Engineer: The target is a cytoplasmic protein from Citricoccus, possibly just one domain of it: MSQDPTETDGDLYATIFENEKVRVLEYRDTPGTRTHKHHHGDSLMVTLSDFQREITVAGSTRPVPLAANQVQWLPAQDHVGHNVGTTDTHVLFVELK

The starting antibody Fv, with heavy (H:) and light (L:) chains each numbered sequentially, is: VH: QVQLVQSGAEVKKPGASVKVSCKASGYSSNFIAVHWVRQAPGQGLEWIGKINPYHDLAHFNQKFEDRATLTVDRSTSTVYMELSSLRSEDTAVYYCAKRSETSLGYWGQGTTVTVSS VL: DIQMTQSPSSLSASVGDRVTITCRTSGNIDDALAWYQQKPGKAPKLLIYNADNLEDAVPSRFSGSGSGTDYTLTISSLQPEDFATYYCQHLFSEPRTFGGGTKVEIK

Predicted complex (target, then binder):
Amino acid sequence: MSQDPTETDGDLYATIFENEKVRVLEYRDTPGTRTHKHHHGDSLMVTLSDFQREITVAGSTRPVPLAANQVQWLPAQDHVGHNVGTTDTHVLFVELK
Amino acid sequence: QVQLVQSGAEVKKPGASVKVSCKASGYSSNFIAVHWVRQAPGQGLEWIGKINPYHDLAHFNQKFEDRATLTVDRSTSTVYMELSSLRSEDTAVYYCAKRSETSLGYWGQGTTVTVSS
Amino acid sequence: DIQMTQSPSSLSASVGDRVTITCRTSGNIDDALAWYQQKPGKAPKLLIYNADNLEDAVPSRFSGSGSGTDYTLTISSLQPEDFATYYCQHLFSEPRTFGGGTKVEIK
């Protein structure tokens, strides 16, 4: 089982809110940043910047270009994120407990 | 393309404090998630800690936790490492380093700190 | 804390030799391992990240391998500029400890 993102990449992830129902993580990076493999629980992903990323799940890599101010469901998964664009990544993850 | 420029050499007495700066330049200079590493003369590399710049959340090797402080000035893209209650064994070159991929791909030139009576 | 055991602590080799350096960890680090080269008076230089990924502009004679708790840096044909000290580092958890280093000296 992969480790929590605040353990693997705590220089990029921070917990900004937590109660018995949710944990909210804030994630920021710059072009070229690649995370270690880490685990997300079921969450809503809220984008706060335009970015282009590649996400690797179980060895398969796919492009994820997103605009700011989008909300997407992220099912629980282990993945590696890689900023392959020219802008910073800024995202909130609202994890459901 | 990212450059890290550190403040100059310091000579300190035991019991004093030192504050080393690390200024980032280049495309991503507004975001300075950096790690600090030191190297005593003739010794290996020792990880001191890291900082998440937007939350001022610092994480340290337990060895340094009670004496080290990391801070960020985002407006100048500068990170500071302060080490207090200096001892002669704190004599070392102190490096800042920024993540490139998963690992530390950009390094400052190093700051020599000498602690002597 | 994850302990990093790097071996050998030093070795002597000739230009053209194949050099192998190992890094053993006290627990599984899931390939979260980097290799660095350091020359006297200089900052470390990243060679390998994620155990086996070559950093940009690093010569292809350098390679990384291994998994779990056992990792290896290989220099397939040692060049004069490769005489340096090499360090492994894990980035799996905190503290992000380094191995003790391997000094590669000219024979």

Analyst: All structures and binding changes here are computed predictions, not laboratory measurements.

Engineer: What is your best estimate: does H:Lys50His strengthen, weaken or preserve binding?

Analyst: It strengthens it, by this estimate, and becomes the best design so far. In CDR-H2, histidine rests against the target's Gly10 and Asp11, just as lysine does, while H:Lys98 loses a hydrogen bond to target Thr30. These contacts don't explain the gain.

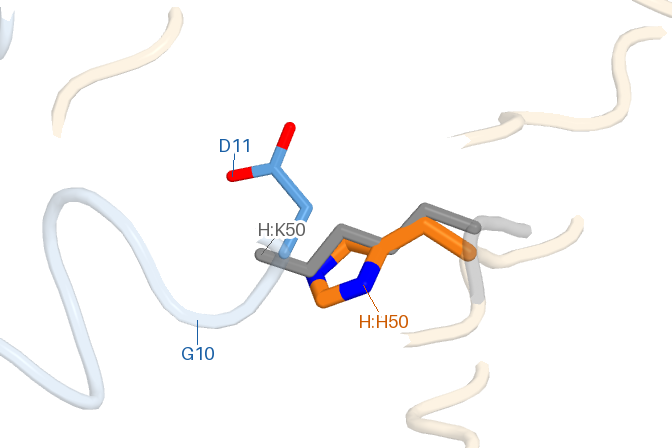
H:Lys50His beside Gly10 and Asp11, with the old side chain gray, the new one orange and target residues blue. In every panel, a dashed line is a polar contact in that particular model; only those that persist from model to model count as bonds in the text.

Engineer: With that carried forward, does binding survive H:His55Tyr/H:Glu101His/H:Thr102Ala intact?

Analyst: Yes, and it is predicted to improve, so all three stay. H:Tyr55 keeps the hydrogen bond to target Glu26 and spreads its larger ring over Ala14, Ile16 and Glu26. In CDR-H3, H:His101 gives up a salt bridge to target Arg34, but the loop's backbone bonds to Arg34 and His36 persist. L:Tyr49 and L:Asn50 also gain contacts with target Arg34 and Thr35. No single substitution can take the credit.

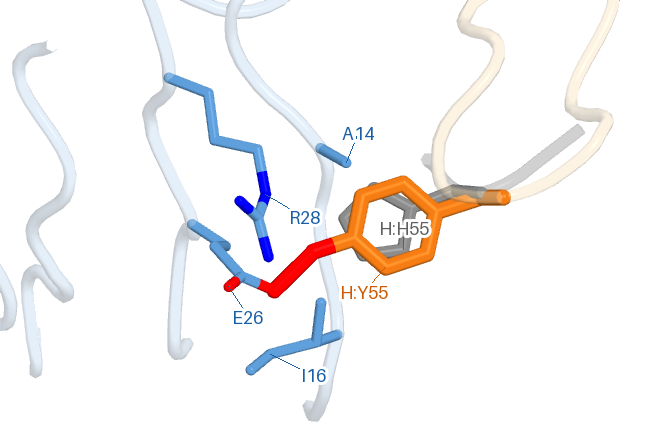
H:His55Tyr with target Ala14, Ile16, Glu26 and Arg28.

Engineer: Claim: the H:His101Glu/H:Ala102Thr mutant binds better than the best design so far. Agree or disagree?

Analyst: Disagree; predicted binding is far worse. Reverting this pair restores the salt bridge to target Arg34 but removes the new light-chain contacts with Arg34 and Thr35. The histidine and alanine therefore matter when taken together, perhaps by letting the light chain settle against the target.

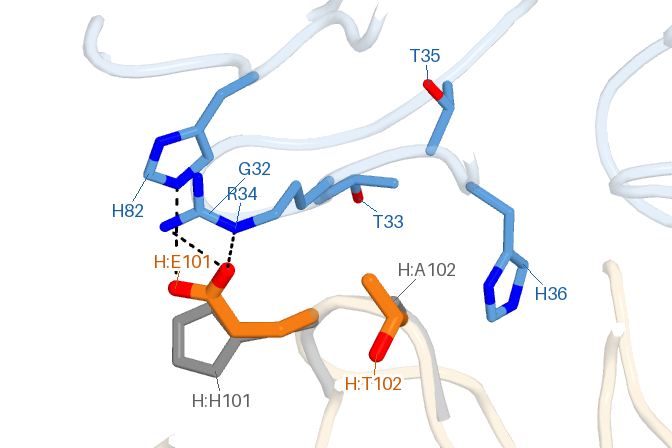
H:His101Glu/H:Ala102Thr with target Gly32 through His36 and His82.

Engineer: Would you expect H:Asn30Ser/H:Asn52Tyr/L:Asn50Glu to strengthen, weaken or preserve binding?

Analyst: I'd expect it to be preserved, and the mutant is not adopted. H:Tyr52 turns a glancing contact into packing along target Leu12 to Ala14, Glu26 and Arg28, with a hydrogen bond to Glu26. L:Glu50 bonds to target His36 in place of the Thr35 backbone, and H:30 has no stable contact either way. A broader interface need not be a better one.

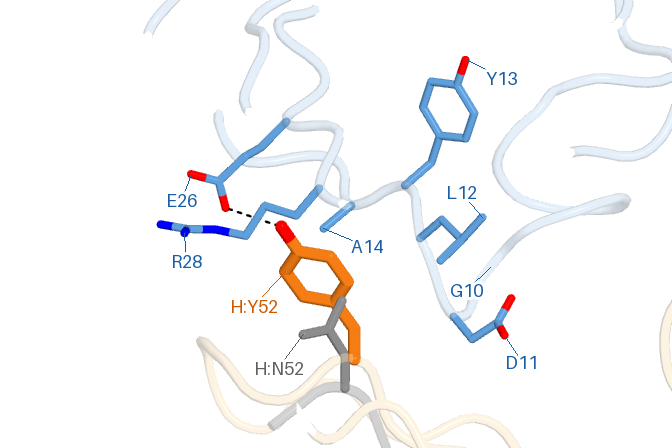
H:Asn52Tyr with target Gly10 through Ala14, Glu26 and Arg28.

Engineer: Does binding come through H:Ser103Ala/L:Ser93Val intact?

Analyst: No, it weakens greatly in the prediction. Both serines only graze the target. H:Ala103 has no lasting contact, L:Val93 leans on target Gln3, and L:Asn50 gains a hydrogen bond to target His36. Both substitutions remove a hydroxyl, but the contacts leave so large a drop unexplained.

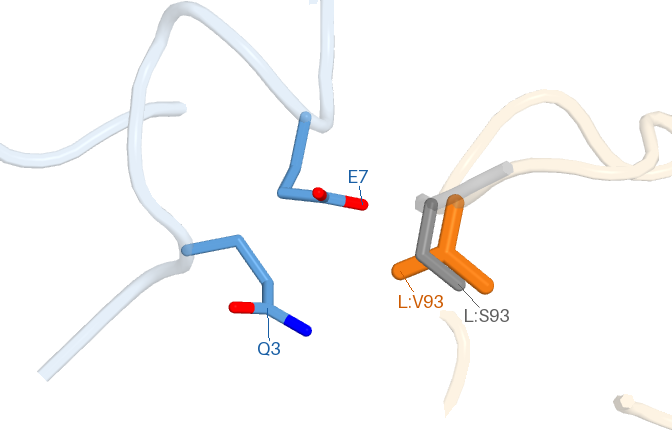
L:Ser93Val with target Gln3 and Glu7.

Engineer: Suppose I claim H:His50Lys/H:Ala102Thr/L:Arg96Tyr improves binding. Do you agree?

Analyst: No; it is predicted to bind far worse. The replaced residues cover separate patches of the target: H:His50 sits on Gly10 and Asp11, H:Ala102 on Arg34 and His36, and L:Arg96 bonds to the backbone of Glu7 and Thr8. The mutant cannot be placed reliably on the target, so its new contacts are unknown.

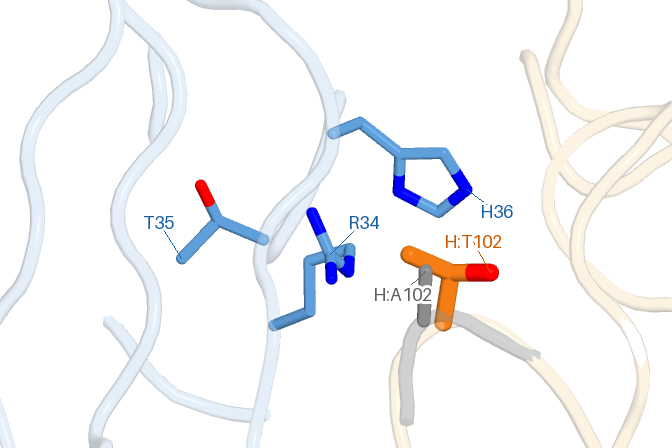
H:Ala102Thr with target Arg34, Thr35 and His36.

Engineer: What is your estimate for L:Leu91Val alone: stronger, weaker or unchanged?

Analyst: Weaker, by this estimate. Either side chain at this CDR-L3 position touches target His36. Valine is shorter and branches closer to the backbone, so it may fit the histidine ring less snugly.

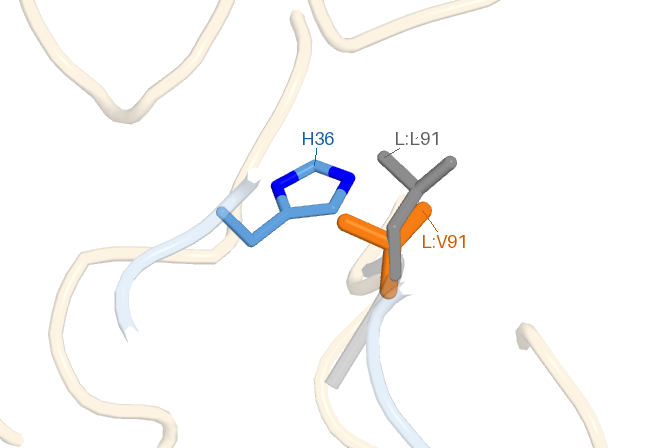
L:Leu91Val with target His36.

Engineer: Does binding withstand H:Ala33Leu/H:His101Lys?

Analyst: No, computed binding falls sharply. H:Leu33 still meets target Asp11, and H:Lys101 retains the backbone pairing with target Arg34, but L:Glu94 loses its backbone bond to target Glu7. Leucine may crowd the space around Asp11, though the new positive charge near Arg34 could also be responsible.

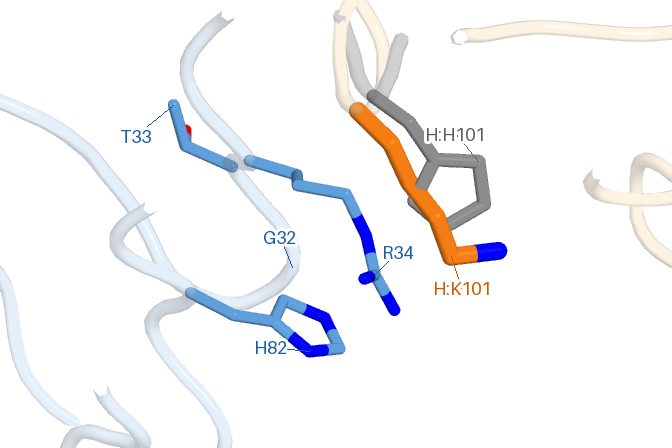
H:His101Lys with target Gly32, Thr33, Arg34 and His82.

Engineer: Claim: H:His50Lys/H:Ser103Gly/L:Arg96Tyr beats the best design so far. Agree or disagree?

Analyst: Disagree; it is expected to bind worse. H:Lys50 only brushes target Gly10 and Asp11, and H:His35 loses its hydrogen bond to Asp11, although H:Arg99 now packs there. L:Tyr96 holds the backbone of target Glu7 but releases Thr8, and H:Gly103 loses a faint touch on target His36. A looser hold from Glu7 to Asp11 is a plausible cause.

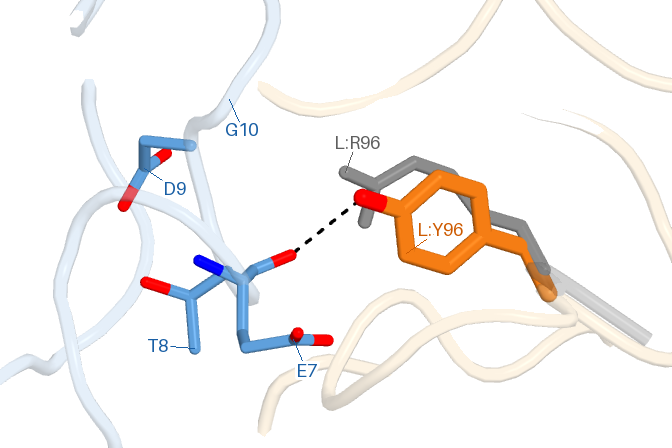
L:Arg96Tyr with target Glu7, Thr8, Asp9 and Gly10.

Engineer: Would L:Ala32Leu/L:Tyr49Ile strengthen, weaken or preserve binding?

Analyst: Weaken it severely, by this estimate. L:Ala32 lies against target His36, and the framework residue L:Tyr49 against target Arg34. No trustworthy arrangement emerges for the mutant complex, so crowding at His36 and loss of the aromatic face beside Arg34 are only possibilities.

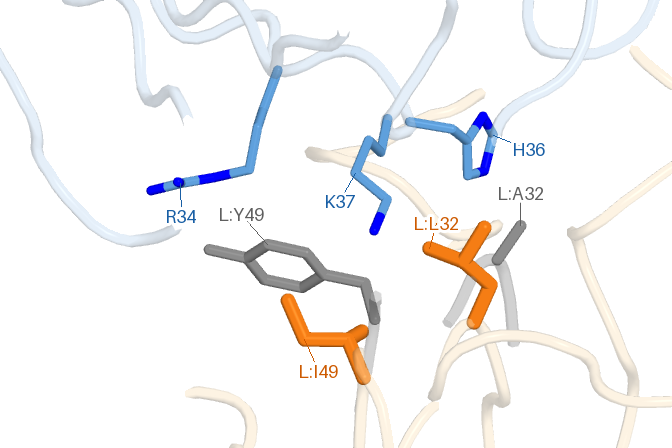
L:Ala32Leu/L:Tyr49Ile with target Arg34, His36 and Lys37.

Engineer: Does binding survive H:Tyr54Phe/L:Ala32Trp intact?

Analyst: No, it is modelled as much weaker. H:Phe54 keeps tyrosine's contact with target Arg28, while L:Trp32 reaches beyond target His36 to Thr8 and Lys37. Some contacts form elsewhere, but L:Asp30, L:Tyr49 and L:Asn50 lose theirs with target Ser2, Arg34 and Thr35. Both mutants that enlarge L:Ala32 fare badly, which suggests limited room, though neither isolates it.

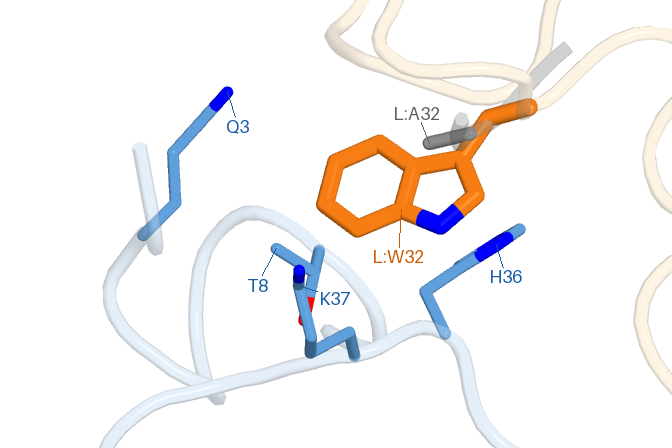
L:Ala32Trp with target Gln3, Thr8, His36 and Lys37.

Engineer: Claim: H:His101Tyr/L:Leu91Asp/L:Phe92Tyr makes a better binder. Agree or disagree?

Analyst: Disagree; predicted binding is about equal, so the best design so far stands. H:Tyr101 keeps the backbone pairing with target Arg34 and adds contact with Gly32. L:Asp91 adds a hydrogen bond to target His36, and L:Tyr92 sits on target Gln3 as phenylalanine does. The effects may be small, or may cancel.

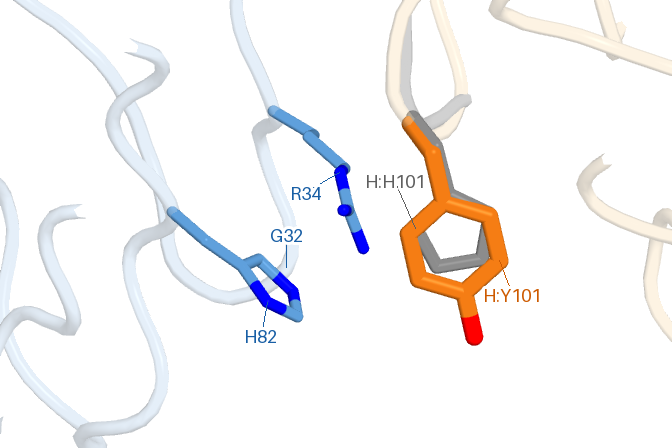
H:His101Tyr with target Gly32, Arg34 and His82.

Engineer: What is your best estimate for H:Tyr54Ser/L:Leu91Asp: stronger, weaker or the same?

Analyst: Stronger, by this estimate, and both substitutions are carried forward. H:Ser54 trades ring packing on target Arg28 for a hydrogen bond to Glu26. L:Asp91 stays against target His36 and forms a hydrogen bond that leucine's side chain cannot. H:His50 also gains a bond to the target's Gly10 backbone and H:Asn52 settles on Asp11, while H:Tyr55 leaves Ala14. Well-matched polar groups probably help, but the two contributions cannot be separated.

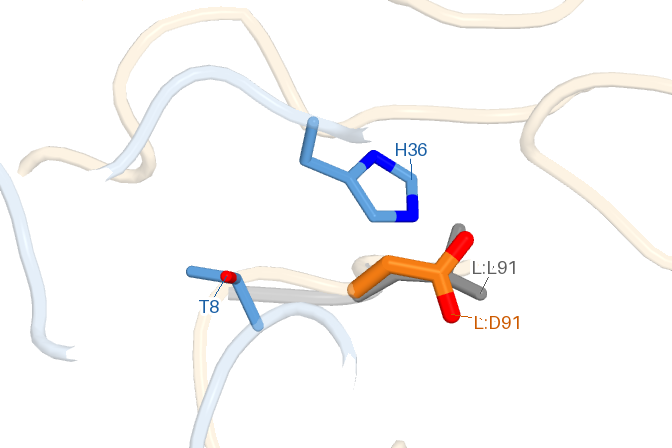
L:Leu91Asp with target Thr8 and His36.

Engineer: On that design, does binding hold up under H:Ala102Asn?

Analyst: No, it is predicted to weaken greatly. Asparagine keeps the contact with target Arg34 and the backbone bond to His36, and adds packing on His36. However, H:His50, H:His101 and L:Asp30 lose hydrogen bonds to target Gly10, Gly32 and Ser2. Extra bulk here may shift the whole interface, which also fits the poor showing of both mutants that restore threonine.

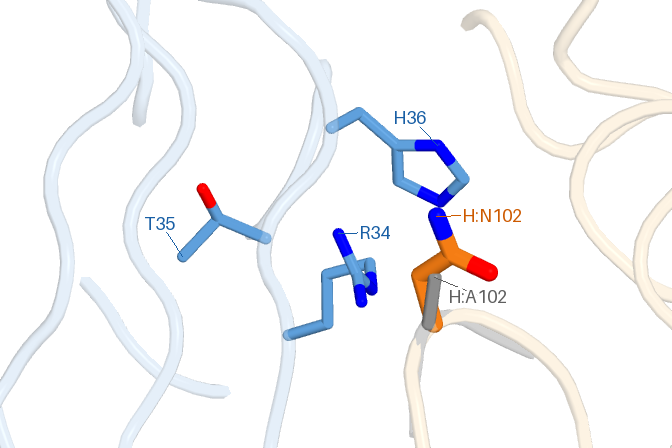
H:Ala102Asn with target Arg34, Thr35 and His36.

Engineer: Claim: H:His50Lys/H:Asn52Arg/L:Phe92Tyr outdoes the best design so far. Agree or disagree?

Analyst: Disagree; computed binding is about the same, and the mutant is not kept. H:Lys50 swaps bonds to the backbone of target Gly10 and Asp11 for a salt bridge with Asp11. H:Arg52 preserves asparagine's bonds to the target backbone at Gly10, Asp11 and Tyr13 and reaches Leu12. H:Tyr55 takes over the bond to target Glu26 from H:Ser54, and L:Tyr92 remains on target Gln3. Gains and losses seem to balance.

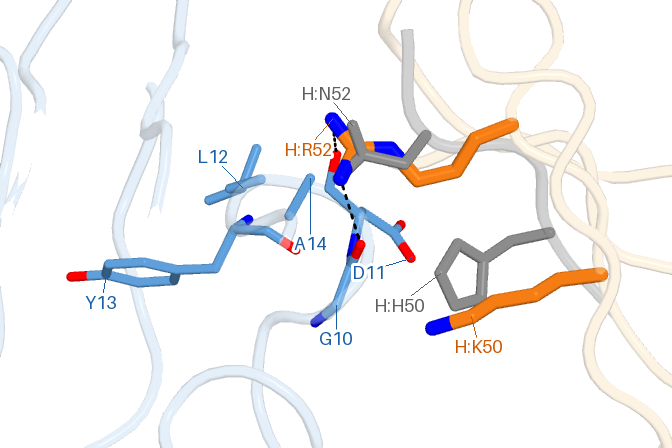
H:Asn52Arg/H:His50Lys with target Gly10 through Ala14.

Engineer: Do you expect H:Ala33Tyr/H:His50Tyr/L:Ser93Asn to strengthen, weaken or preserve binding?

Analyst: I expect it to weaken. H:Tyr33 hardly reaches target Asp11, where alanine fits closely. H:Tyr50 still covers target Gly10 and Asp11 but lacks histidine's bonds to their backbone. L:Asn93 gains contact with target Glu7, apparently too little to compensate.

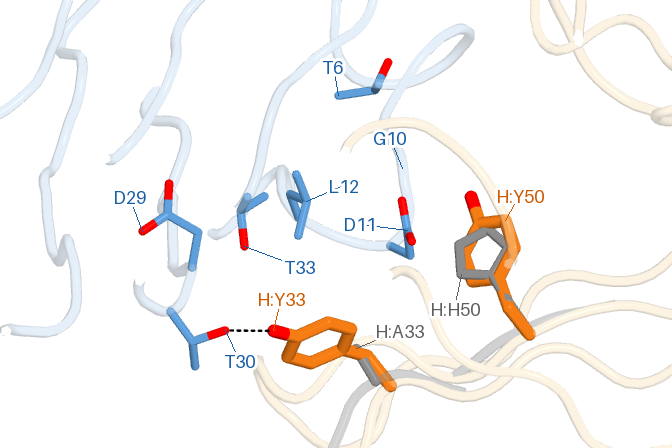
H:His50Tyr/H:Ala33Tyr with target Thr6, Gly10 through Leu12, Asp29, Thr30 and Thr33.

Engineer: Does binding stay intact with H:His35Asn/H:Asn52Ser/L:Asp30Tyr?

Analyst: No, the predicted loss is large. H:Asn35 drops the hydrogen bond to target Asp11, and H:Ser52 drops those to the target backbone at Gly10, Asp11 and Tyr13. L:Tyr30 touches target Gln3 but gives up the Lys37 salt bridge and Ser2 hydrogen bond. H:Pro53 gains packing, yet each substitution removes polar contacts, so any of them could contribute.

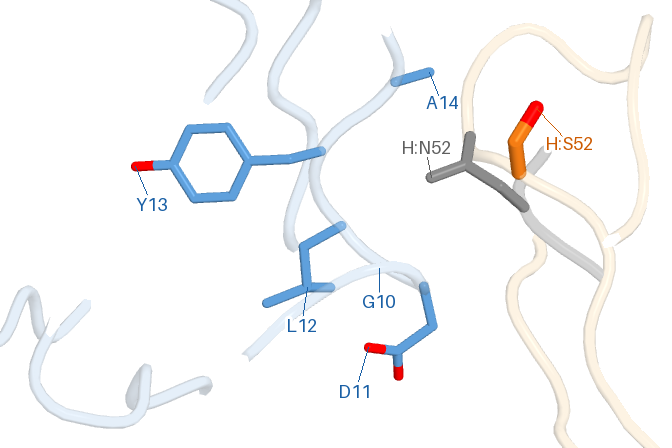
H:Asn52Ser with target Gly10 through Ala14.

Engineer: Claim: H:Ser54Lys/L:Ser93Gly binds better than the best design so far. Agree or disagree?

Analyst: Disagree; it is predicted to bind far worse. H:Lys54 turns serine's hydrogen bond with target Glu26 into a salt bridge, but brings positive charge close to target Arg28. H:His50 and H:Asn52 both lose bonds to the target's Gly10 backbone. Repulsion may be the cause, although L:Gly93, which like serine only skims the target, could also loosen its loop.

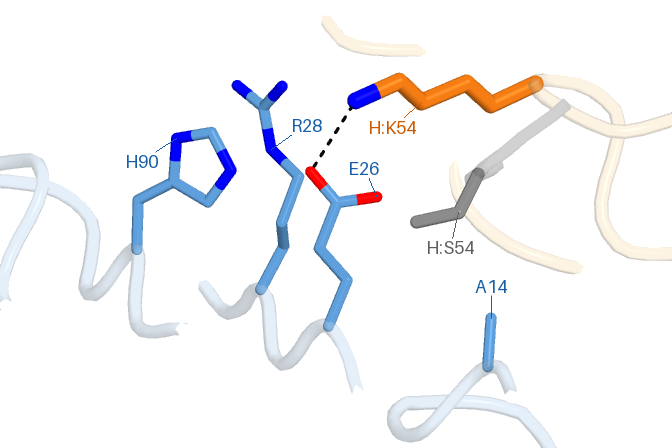
H:Ser54Lys with target Ala14, Glu26, Arg28 and His90.

Engineer: Which design is best overall?

Analyst: The one carrying H:Lys50His/H:Tyr54Ser/H:His55Tyr/H:Glu101His/H:Thr102Ala/L:Leu91Asp. It is predicted to bind far better than the start, with a confidently modelled interface. Its sequence is: VH: QVQLVQSGAEVKKPGASVKVSCKASGYSSNFIAVHWVRQAPGQGLEWIGHINPSYDLAHFNQKFEDRATLTVDRSTSTVYMELSSLRSEDTAVYYCAKRSHASLGYWGQGTTVTVSS VL: DIQMTQSPSSLSASVGDRVTITCRTSGNIDDALAWYQQKPGKAPKLLIYNADNLEDAVPSRFSGSGSGTDYTLTISSLQPEDFATYYCQHDFSEPRTFGGGTKVEIK

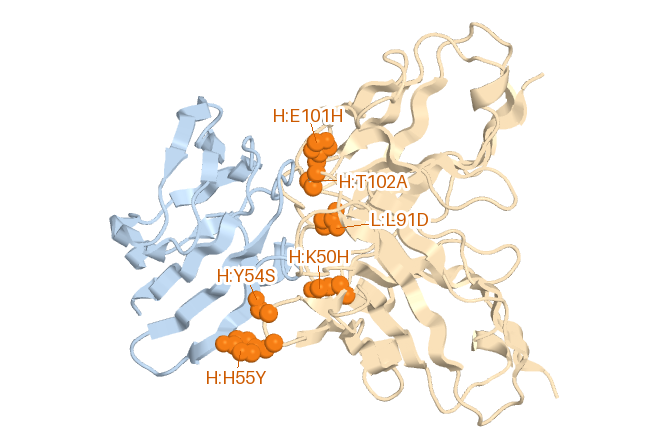
The whole final complex, with the target pale blue, the binder pale orange and side chains that differ from the start as orange spheres.

Engineer: So what does this target want from a binder?

Analyst: The predictions favor a polar network around the target's Asp9 to Tyr13. H:His35 bonds to Asp11, H:His50 and H:Asn52 hold the neighbouring backbone, and H:Arg99 pairs with both aspartates. On the target's strands, they favor a small hydrogen-bonding residue at H:54 for Glu26 and tyrosine at H:55 against Ile16, though neither is tested alone.

Along the target's Gly32 to Lys37, they favor backbone bonds from H:His101 and a compact H:Ala102, with L:Asp91 bonding to His36 and L:Asp30 pairing with Lys37. L:Arg96 holds the target backbone at Glu7 and Thr8.

They disfavor extra bulk at H:102 and valine at L:91. With less certainty, since the substitutions come in groups, they also disfavor enlarging H:Ala33 or L:Ala32, replacing L:Ser93 or H:Ser103, and placing positive charge beside target Arg28. An added salt bridge or a larger contact patch is no reliable gain when existing hydrogen bonds are lost along the way.